Scientist: The target is a type II bacterial toxin-antitoxin system ParE-like toxin domain-containing protein: MRTTFKKAFAQFVKKASKPLQLVIEIKVAEVCNNPRIGQQKHGDLQGVFVYKFRFNTQEYLMAYQFDHFAGVTEITWIEFSQIGPHENFYTQLKKSIRFK

The starting nanobody, numbered sequentially along its chain, is: EVQLLESGGGEVQPGGSLRLSCAASGFTLSSYHMSWYRQAPGKQREWVSTILSSGVTVQAESVKGRFTISRDNAKNTLYLQMSSLRAEDTAVYYCAKSRRRRGFFWGAEDYYIYWGQGTLVTVKP

Predicted complex (target, then binder):
């Protein structure tokens, strides 16, 4: 399975504290092992999944997409597009999708 | 100097099991992301599984539920327990040490700086 990360995700992780970076690594691995663990989104975010986790009392969201076509039994790619605290997360995610 | 030495390959019947080992020297294995890759004849090298420095594991979909990556930090050794083997698992298996202690690029071949020489696994047709 090929794993890719969009710029917004990578930039957030680069600025995160070392303890948060290590937790994000673990949560990314959990999603890669079971991409359906996140909540599937609809409407403007069709095809996007969001995984929520807590660290030091703060809630964080990770947005990603993967190959989830009907009848597909092997997932070949996953892409993480955004991560951040819950505030403004969906607003920023919708902006990034509309601009490509 | 960093060295990685794979062992445990051999011939096995379909549905059989093998355990591969990778003895590491010159670095602390648990400080890095460590991976198994494989290369079948005439094919590109393919990512199989990773154990992160944290101990969390990730598997390629093609081996999920059949292969288990693990390590023994006291022996500085990486393992791949293979079960329910199929003909398409026939390949040379390599262990690889990540370039960095952290990161998300465990499935990208250029994330790894040191590679072993490989051990051959043959699953009879």
């Amino acid at each position: 399975m090929r794993t890719t990360f969009k710029k917004a995700f990578a930039q957030f992780v680069k600025k995160a504290s070392k303890p948060l970076q290590l937790v994000i690594e673990i949560k990314v691995a959990e999603v890669c092992n079971n991409p359906r663990i996140g909540q599937q989104k609809h409407g403007d975010l069709q095809g996007v999944f969001v995984y929520k986790f807590r660290f030091n009392t703060q809630e964080y969201l990770m947005a990603y997409q993967f190959d989830h076509f009907a009848g597909v039994t092997e997932i070949t790619w996953i892409e993480f597009s955004q991560i951040g605290p819950h505030e403004n997360f969906y607003t920023q995610l919708k902006k990034s999708i509309r601009f490509k | 100097e960093v060295q990685l030495l794979e062992s445990g390959g051999g011939e096995v019947q379909p549905g059989g099991s093998l355990r591969l080992s990778c003895a590491a020297s010159g670095f602390t294995l648990s400080s890095y992301h460590m991976s198994w890759y494989r290369q079948a004849p005439g094919k590109q090298r393919e990512w199989v599984s990773t154990i992160l420095s944290s101990g969390v594991t990730v598997q390629a979909e093609s081996v999920k539920g059949r292969f288990t990556i693990s390590r023994d930090n006291a022996k500085n050794t990486l393992y791949l327990q293979m079960s329910s083997l199929r003909a398409e698992d026939t390949a040379v298996y390599y262990c690889a040490k990540s370039r960095r202690r952290r990161g998300f690029f465990w499935g990208a071949e250029d994330y790894y700086i040191y590679w072993g020489q490989g051990t051959l696994v043959t699953v009879k047709p």

All structures and binding effects here are computed predictions, not measurements.

The first swap is S53R in the binder's CDR2, where serine has no steady target contact. I'm curious whether it leaves the target bound more firmly.

Colleague: No, less firmly, by prediction, so the starting design remains our baseline. The variant has no reliable modelled pose, which leaves the drop unexplained.

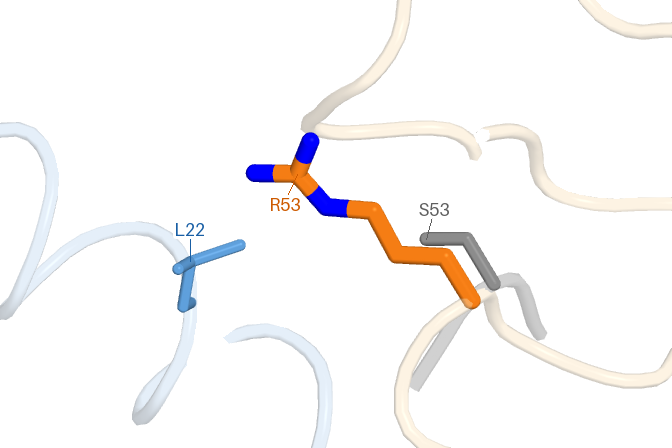
S53R is shown with target L22, with the old side chain gray, the new one orange and the target blue. Throughout, dashed lines are the polar contacts of just the one model drawn; the text counts only contacts that most of the models share.

Scientist: Also in CDR2, L52 rests against target E25, and V56 against target I26. Describe how a variant with L52R and V56I binds compared with the baseline.

Colleague: It is predicted to bind far more weakly. Its placement is uncertain. A long, charged arginine or a bulkier isoleucine may fit poorly against the target helix, but I can't separate their effects.

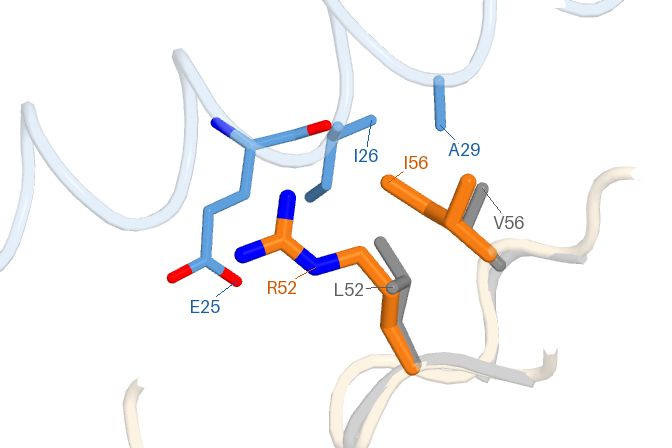
L52R and V56I are laid onto the earlier pose beside target E25, I26 and A29.

Scientist: In CDR3, R102 hydrogen-bonds to target Q21 and touches L22, while the binder's W106 covers target V28 and A29. Should I prioritize R102G with W106F when choosing binders to make?

Colleague: No, deprioritize it; predicted binding falls. No dependable pose emerges. Both swaps shrink side chains that meet the target, so lost contact surface is a plausible cause.

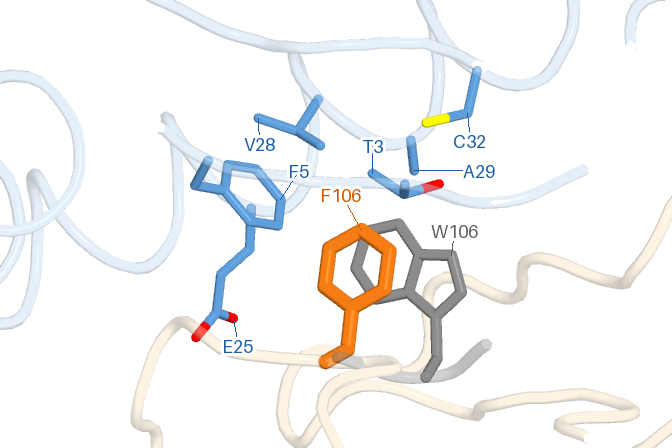
W106F is shown with target residues including F5, V28, A29 and C32.

Scientist: Take R102G alone, removing the side chain that reaches target Q21 and L22. Would it bind weaker than the baseline, or stronger?

Colleague: Weaker, the prediction says, and without a clear pose. Glycine cannot supply arginine's side-chain hydrogen bond and may loosen CDR3, apparently at a cost while the rest of the loop is unchanged.

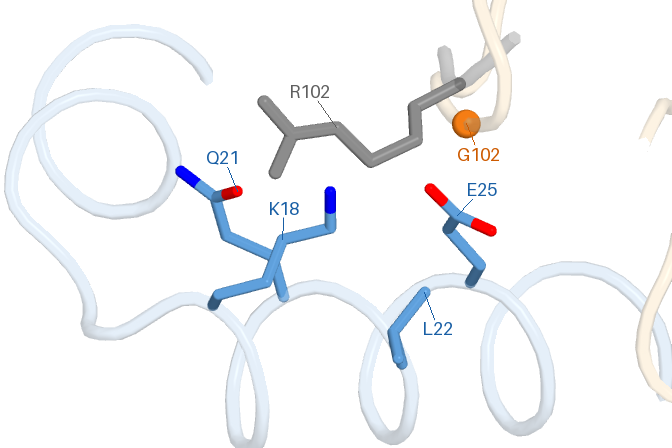
R102G is shown with target K18, Q21, L22 and E25.

Scientist: Next, L52Y replaces the leucine against target E25, and R102H the arginine against target Q21 and L22. Does this pair hold the target more firmly than the baseline?

Colleague: No, the computed hold is far weaker, and the new contacts are uncertain. Tyrosine's ring might crowd the helix, or histidine might fall short of arginine's partners. Either swap, or both, could be responsible.

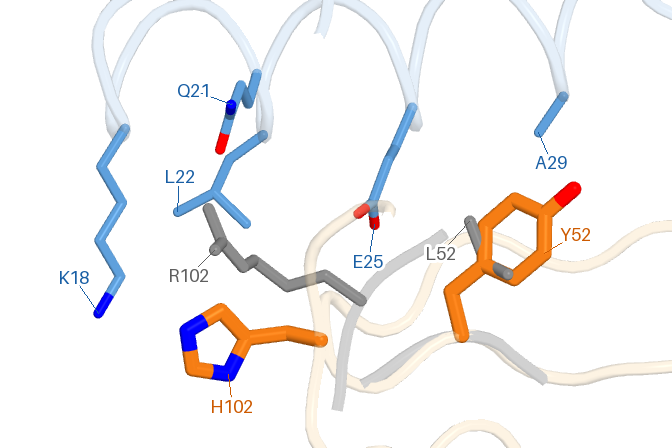
L52Y and R102H are laid onto the earlier pose near target Q21, L22 and E25.

Scientist: W106F by itself changes the CDR3 ring lying on target V28 and A29. Describe its binding relative to the baseline.

Colleague: It is expected to bind far more weakly, with no trustworthy pose. I infer that tryptophan's broad ring covers this hydrophobic patch better than phenylalanine can. The loss is larger than when R102G accompanies it, so these effects don't simply add.

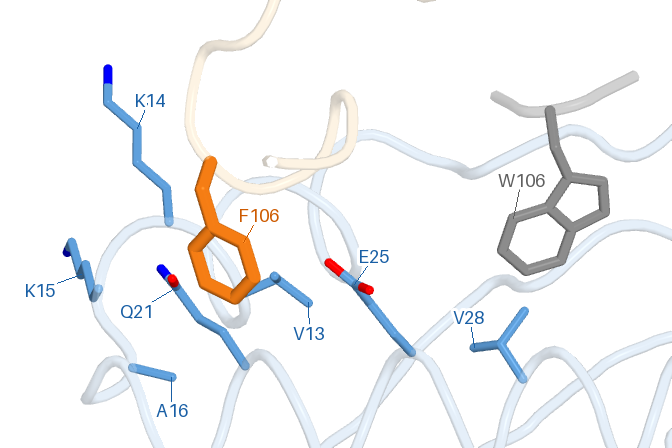
W106F is laid onto the earlier pose, with target residues including V13, Q21, E25 and V28.

Scientist: G103 in CDR3 hydrogen-bonds through its backbone to target E25. Should I prioritize G103A?

Colleague: No, predicted binding falls sharply. The variant can't be placed with confidence. Alanine adds only a methyl group, which suggests either very little room here or a backbone bend that glycine adopts more easily.

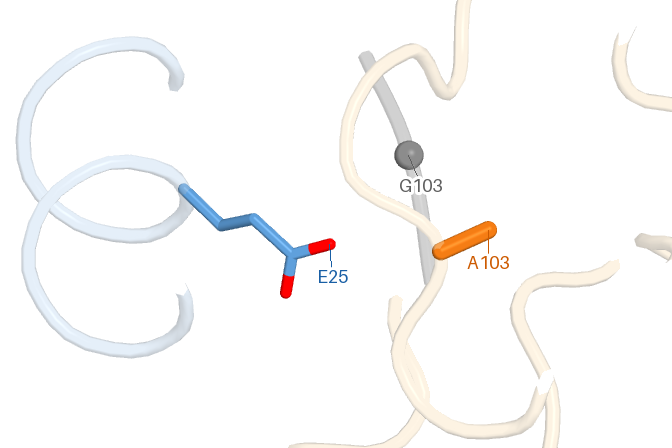
G103A is shown with target E25.

Scientist: Now G103S changes that same glycine by target E25, while T57S changes a CDR2 residue whose backbone bonds to target N33. Weaker than the baseline, or stronger?

Colleague: Much weaker, as modelled, and the pose is unresolved. Serine may cause the same trouble as alanine at 103, though T57S could contribute. The baseline is still the starting design.

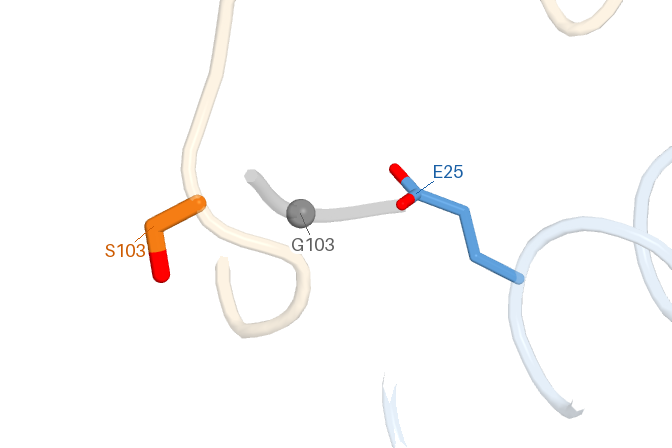
G103S is shown with target E25.

Scientist: In CDR3, F104 lies against target F5 and V13. I'd appreciate your insight on F104I combined with R102G, which removes the arginine at target Q21 and L22. Is the target bound more firmly?

Colleague: Yes, more firmly in the prediction, and both swaps enter the baseline. I104 keeps target F5 and V13 and adds F9 and E25, while G102 only grazes E25. The binder's V58 also gains target C32 and N33, and its W106 gains C32.

Since R102G alone is unfavorable, F104I makes the difference in this pairing. Branched isoleucine may nestle among the target's hydrophobic side chains better than a flat ring. Whether it needs glycine at 102 is unknown.

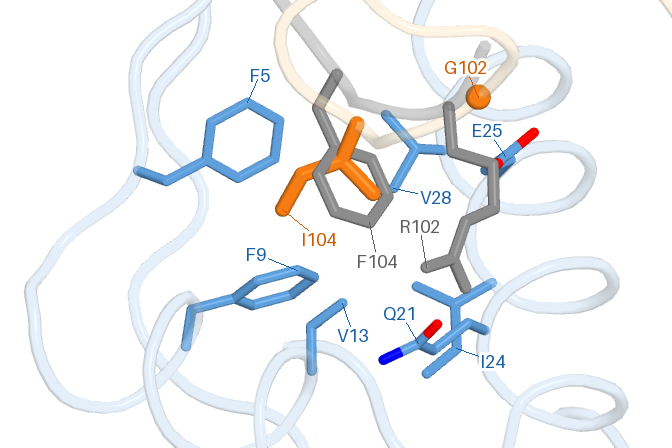
F104I and R102G are shown with target residues including F5, F9, V13 and E25.

Scientist: On this new baseline, take S53R, replacing the CDR2 serine that has no lasting target contact. Describe how it compares.

Colleague: It is predicted to bind more tightly and is carried forward. R53 forms a salt bridge with target E25, although the binder's V58 loses target C32. Pairing opposite charges probably explains the gain. The same swap hurts the starting design, so the altered CDR3 may be what lets arginine fit, perhaps because R102 no longer occupies the neighborhood.

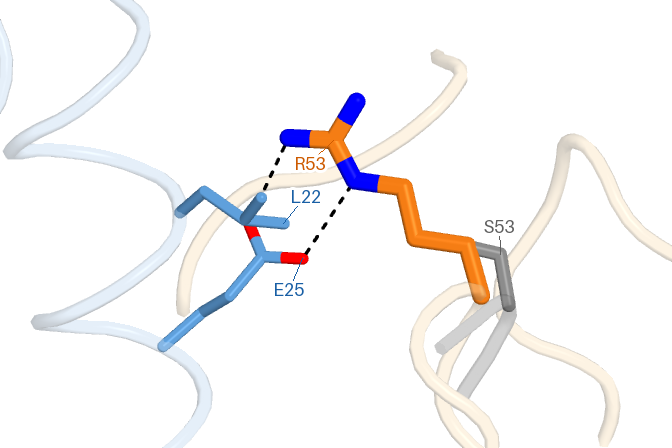
S53R is shown with target L22 and E25.

Scientist: I113, further along CDR3, makes no consistent contact with the target. Should I prioritize I113D?

Colleague: Yes, prioritize it; computed binding rises, and it joins the baseline. D113 makes no consistent contact either, though the binder's L52 regains its packing against target E25. Trading a hydrophobic side chain for a charged one might influence the loop's shape, but the contacts don't really explain the gain.

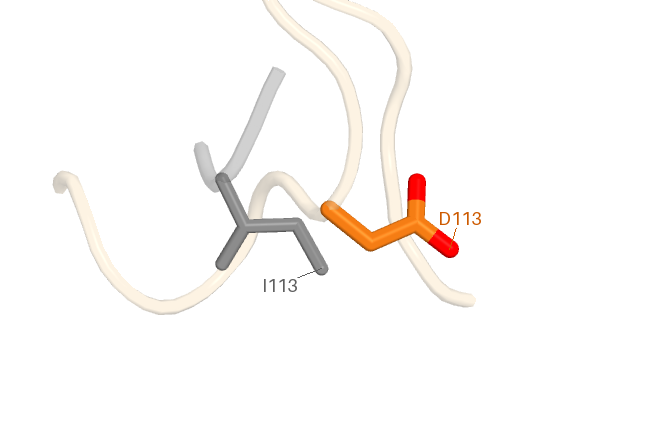
I113D is shown with no target residue close enough to draw.

Scientist: The binder's F105, in CDR3, leans on target F5. Would F105Y bind weaker than the baseline, or stronger?

Colleague: Probably neither; the predictions are roughly equal, so F105 stays. Tyrosine also rests on target F5. Its ring seems to do the same job, with no evident benefit from the hydroxyl.

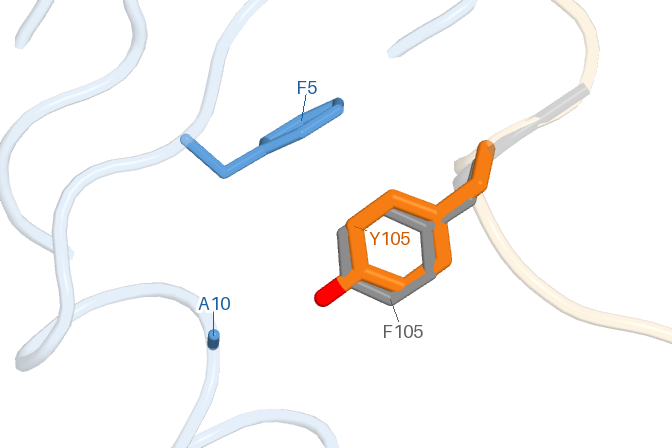
F105Y is shown with target F5 and A10.

Scientist: In the baseline, R53 lies along target L22 and forms the salt bridge with E25. I'm curious whether R53L holds the target more firmly.

Colleague: No, it is expected to hold less firmly. L53 has no steady target contact, presumably being too short and lacking the charge for E25. The binder's V58 gains packing on target N33, and its Q59 a backbone hydrogen bond there, but these apparently don't compensate.

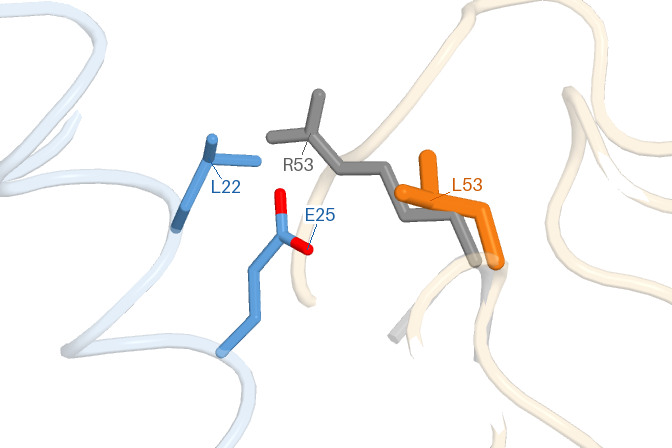
R53L is shown with target L22 and E25.

Scientist: Q59 in CDR2 only brushes target N33, and F105 in CDR3 sits on target F5. Describe how Q59G with F105M compares with the baseline.

Colleague: Its modelled binding is about the same, so neither swap is kept. G59 still skims target N33, M105 still meets target F5, and the binder's V58 gains contact with N33. Flexible, hydrophobic methionine seems able to stand in for a ring, although the swaps could be offsetting each other.

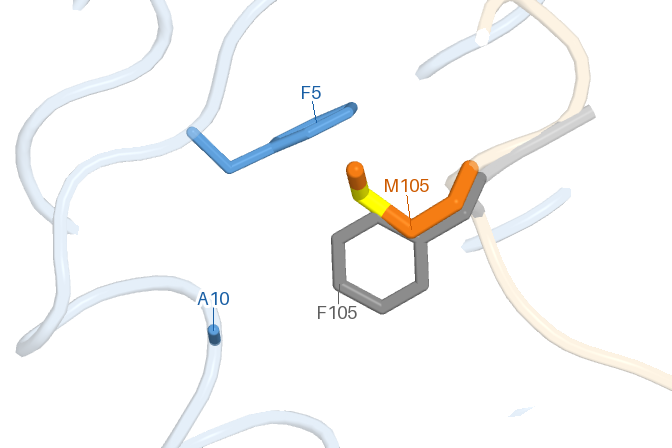
F105M is shown with target F5 and A10.

Scientist: R53H puts histidine in place of the arginine that meets target L22 and E25. Should I prioritize it?

Colleague: No, deprioritize it; predicted binding falls. H53 hydrogen-bonds to target E25, without the salt bridge or L22 contact. Elsewhere in the binder, S54 loses target I26, V58 gains target C32 and N33, and Q59 gains a backbone hydrogen bond to N33. Histidine is shorter and mostly neutral, probably making it a poorer partner for glutamate.

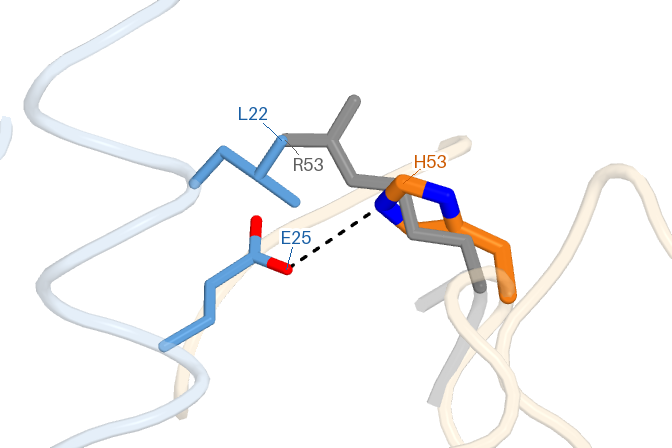
R53H is shown with target L22 and E25.

Scientist: The binder's H33, in CDR1, scarcely reaches target E25, while its L52 packs against that residue. Would H33K with L52W bind weaker than the baseline, or stronger?

Colleague: Far weaker, according to the prediction. W52 still contacts target E25, but K33 finds no steady partner and the pose shifts. The binder's S54, E61 and W106 lose target I26, E74 and A29, respectively. Tryptophan's bulk may push the binder out of position, though lysine's share can't be separated.

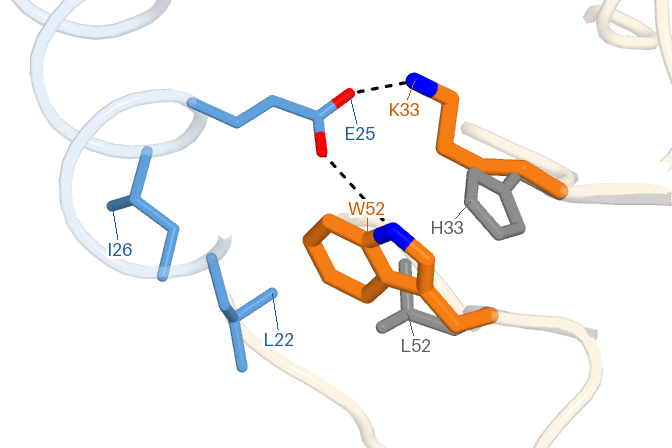
L52W and H33K are shown with target L22, E25 and I26, with the old binder laid onto the new pose.

Scientist: Which design comes out best overall?

Colleague: The one carrying S53R, R102G, F104I and I113D. Its predicted binding is far better than the starting design's, and its interface is modelled with confidence. Its sequence is: EVQLLESGGGEVQPGGSLRLSCAASGFTLSSYHMSWYRQAPGKQREWVSTILRSGVTVQAESVKGRFTISRDNAKNTLYLQMSSLRAEDTAVYYCAKSRRRGGIFWGAEDYYDYWGQGTLVTVKP

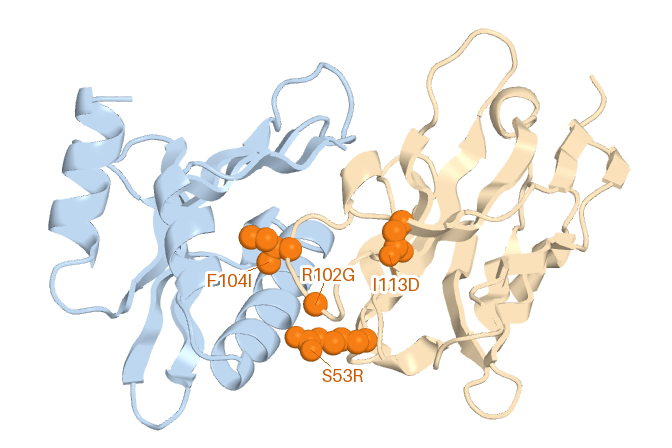
The final complex is shown with the target pale blue, the binder pale orange and side chains that differ from the start as orange spheres.

Scientist: What does this target want from a binder?

Colleague: The predictions favor hydrophobic packing from CDR3: isoleucine at 104 against target F5, F9 and V13, and tryptophan at 106 over target V28 and A29. Position 105 is more tolerant, meeting target F5 with phenylalanine, tyrosine or, alongside Q59G, methionine.

Around target E25, they favor leucine at binder position 52, glycine at 103 with its backbone hydrogen bond, and arginine at 53 for a salt bridge, in a design that already has G102 and I104. Aspartate at 113 is favored without a clear structural reason. The binder's S54 and V56 on target I26, V58 on target A29, T57 and framework K64 bonding to target N33, and framework E61 on target E74 complete the interface, though no variant isolates their roles.

The predictions argue against adding a side chain at 103, shrinking W106 to phenylalanine, replacing R53 with leucine or histidine, and making R102G alone. Larger residues at 52 also look risky, although each appears only alongside another swap.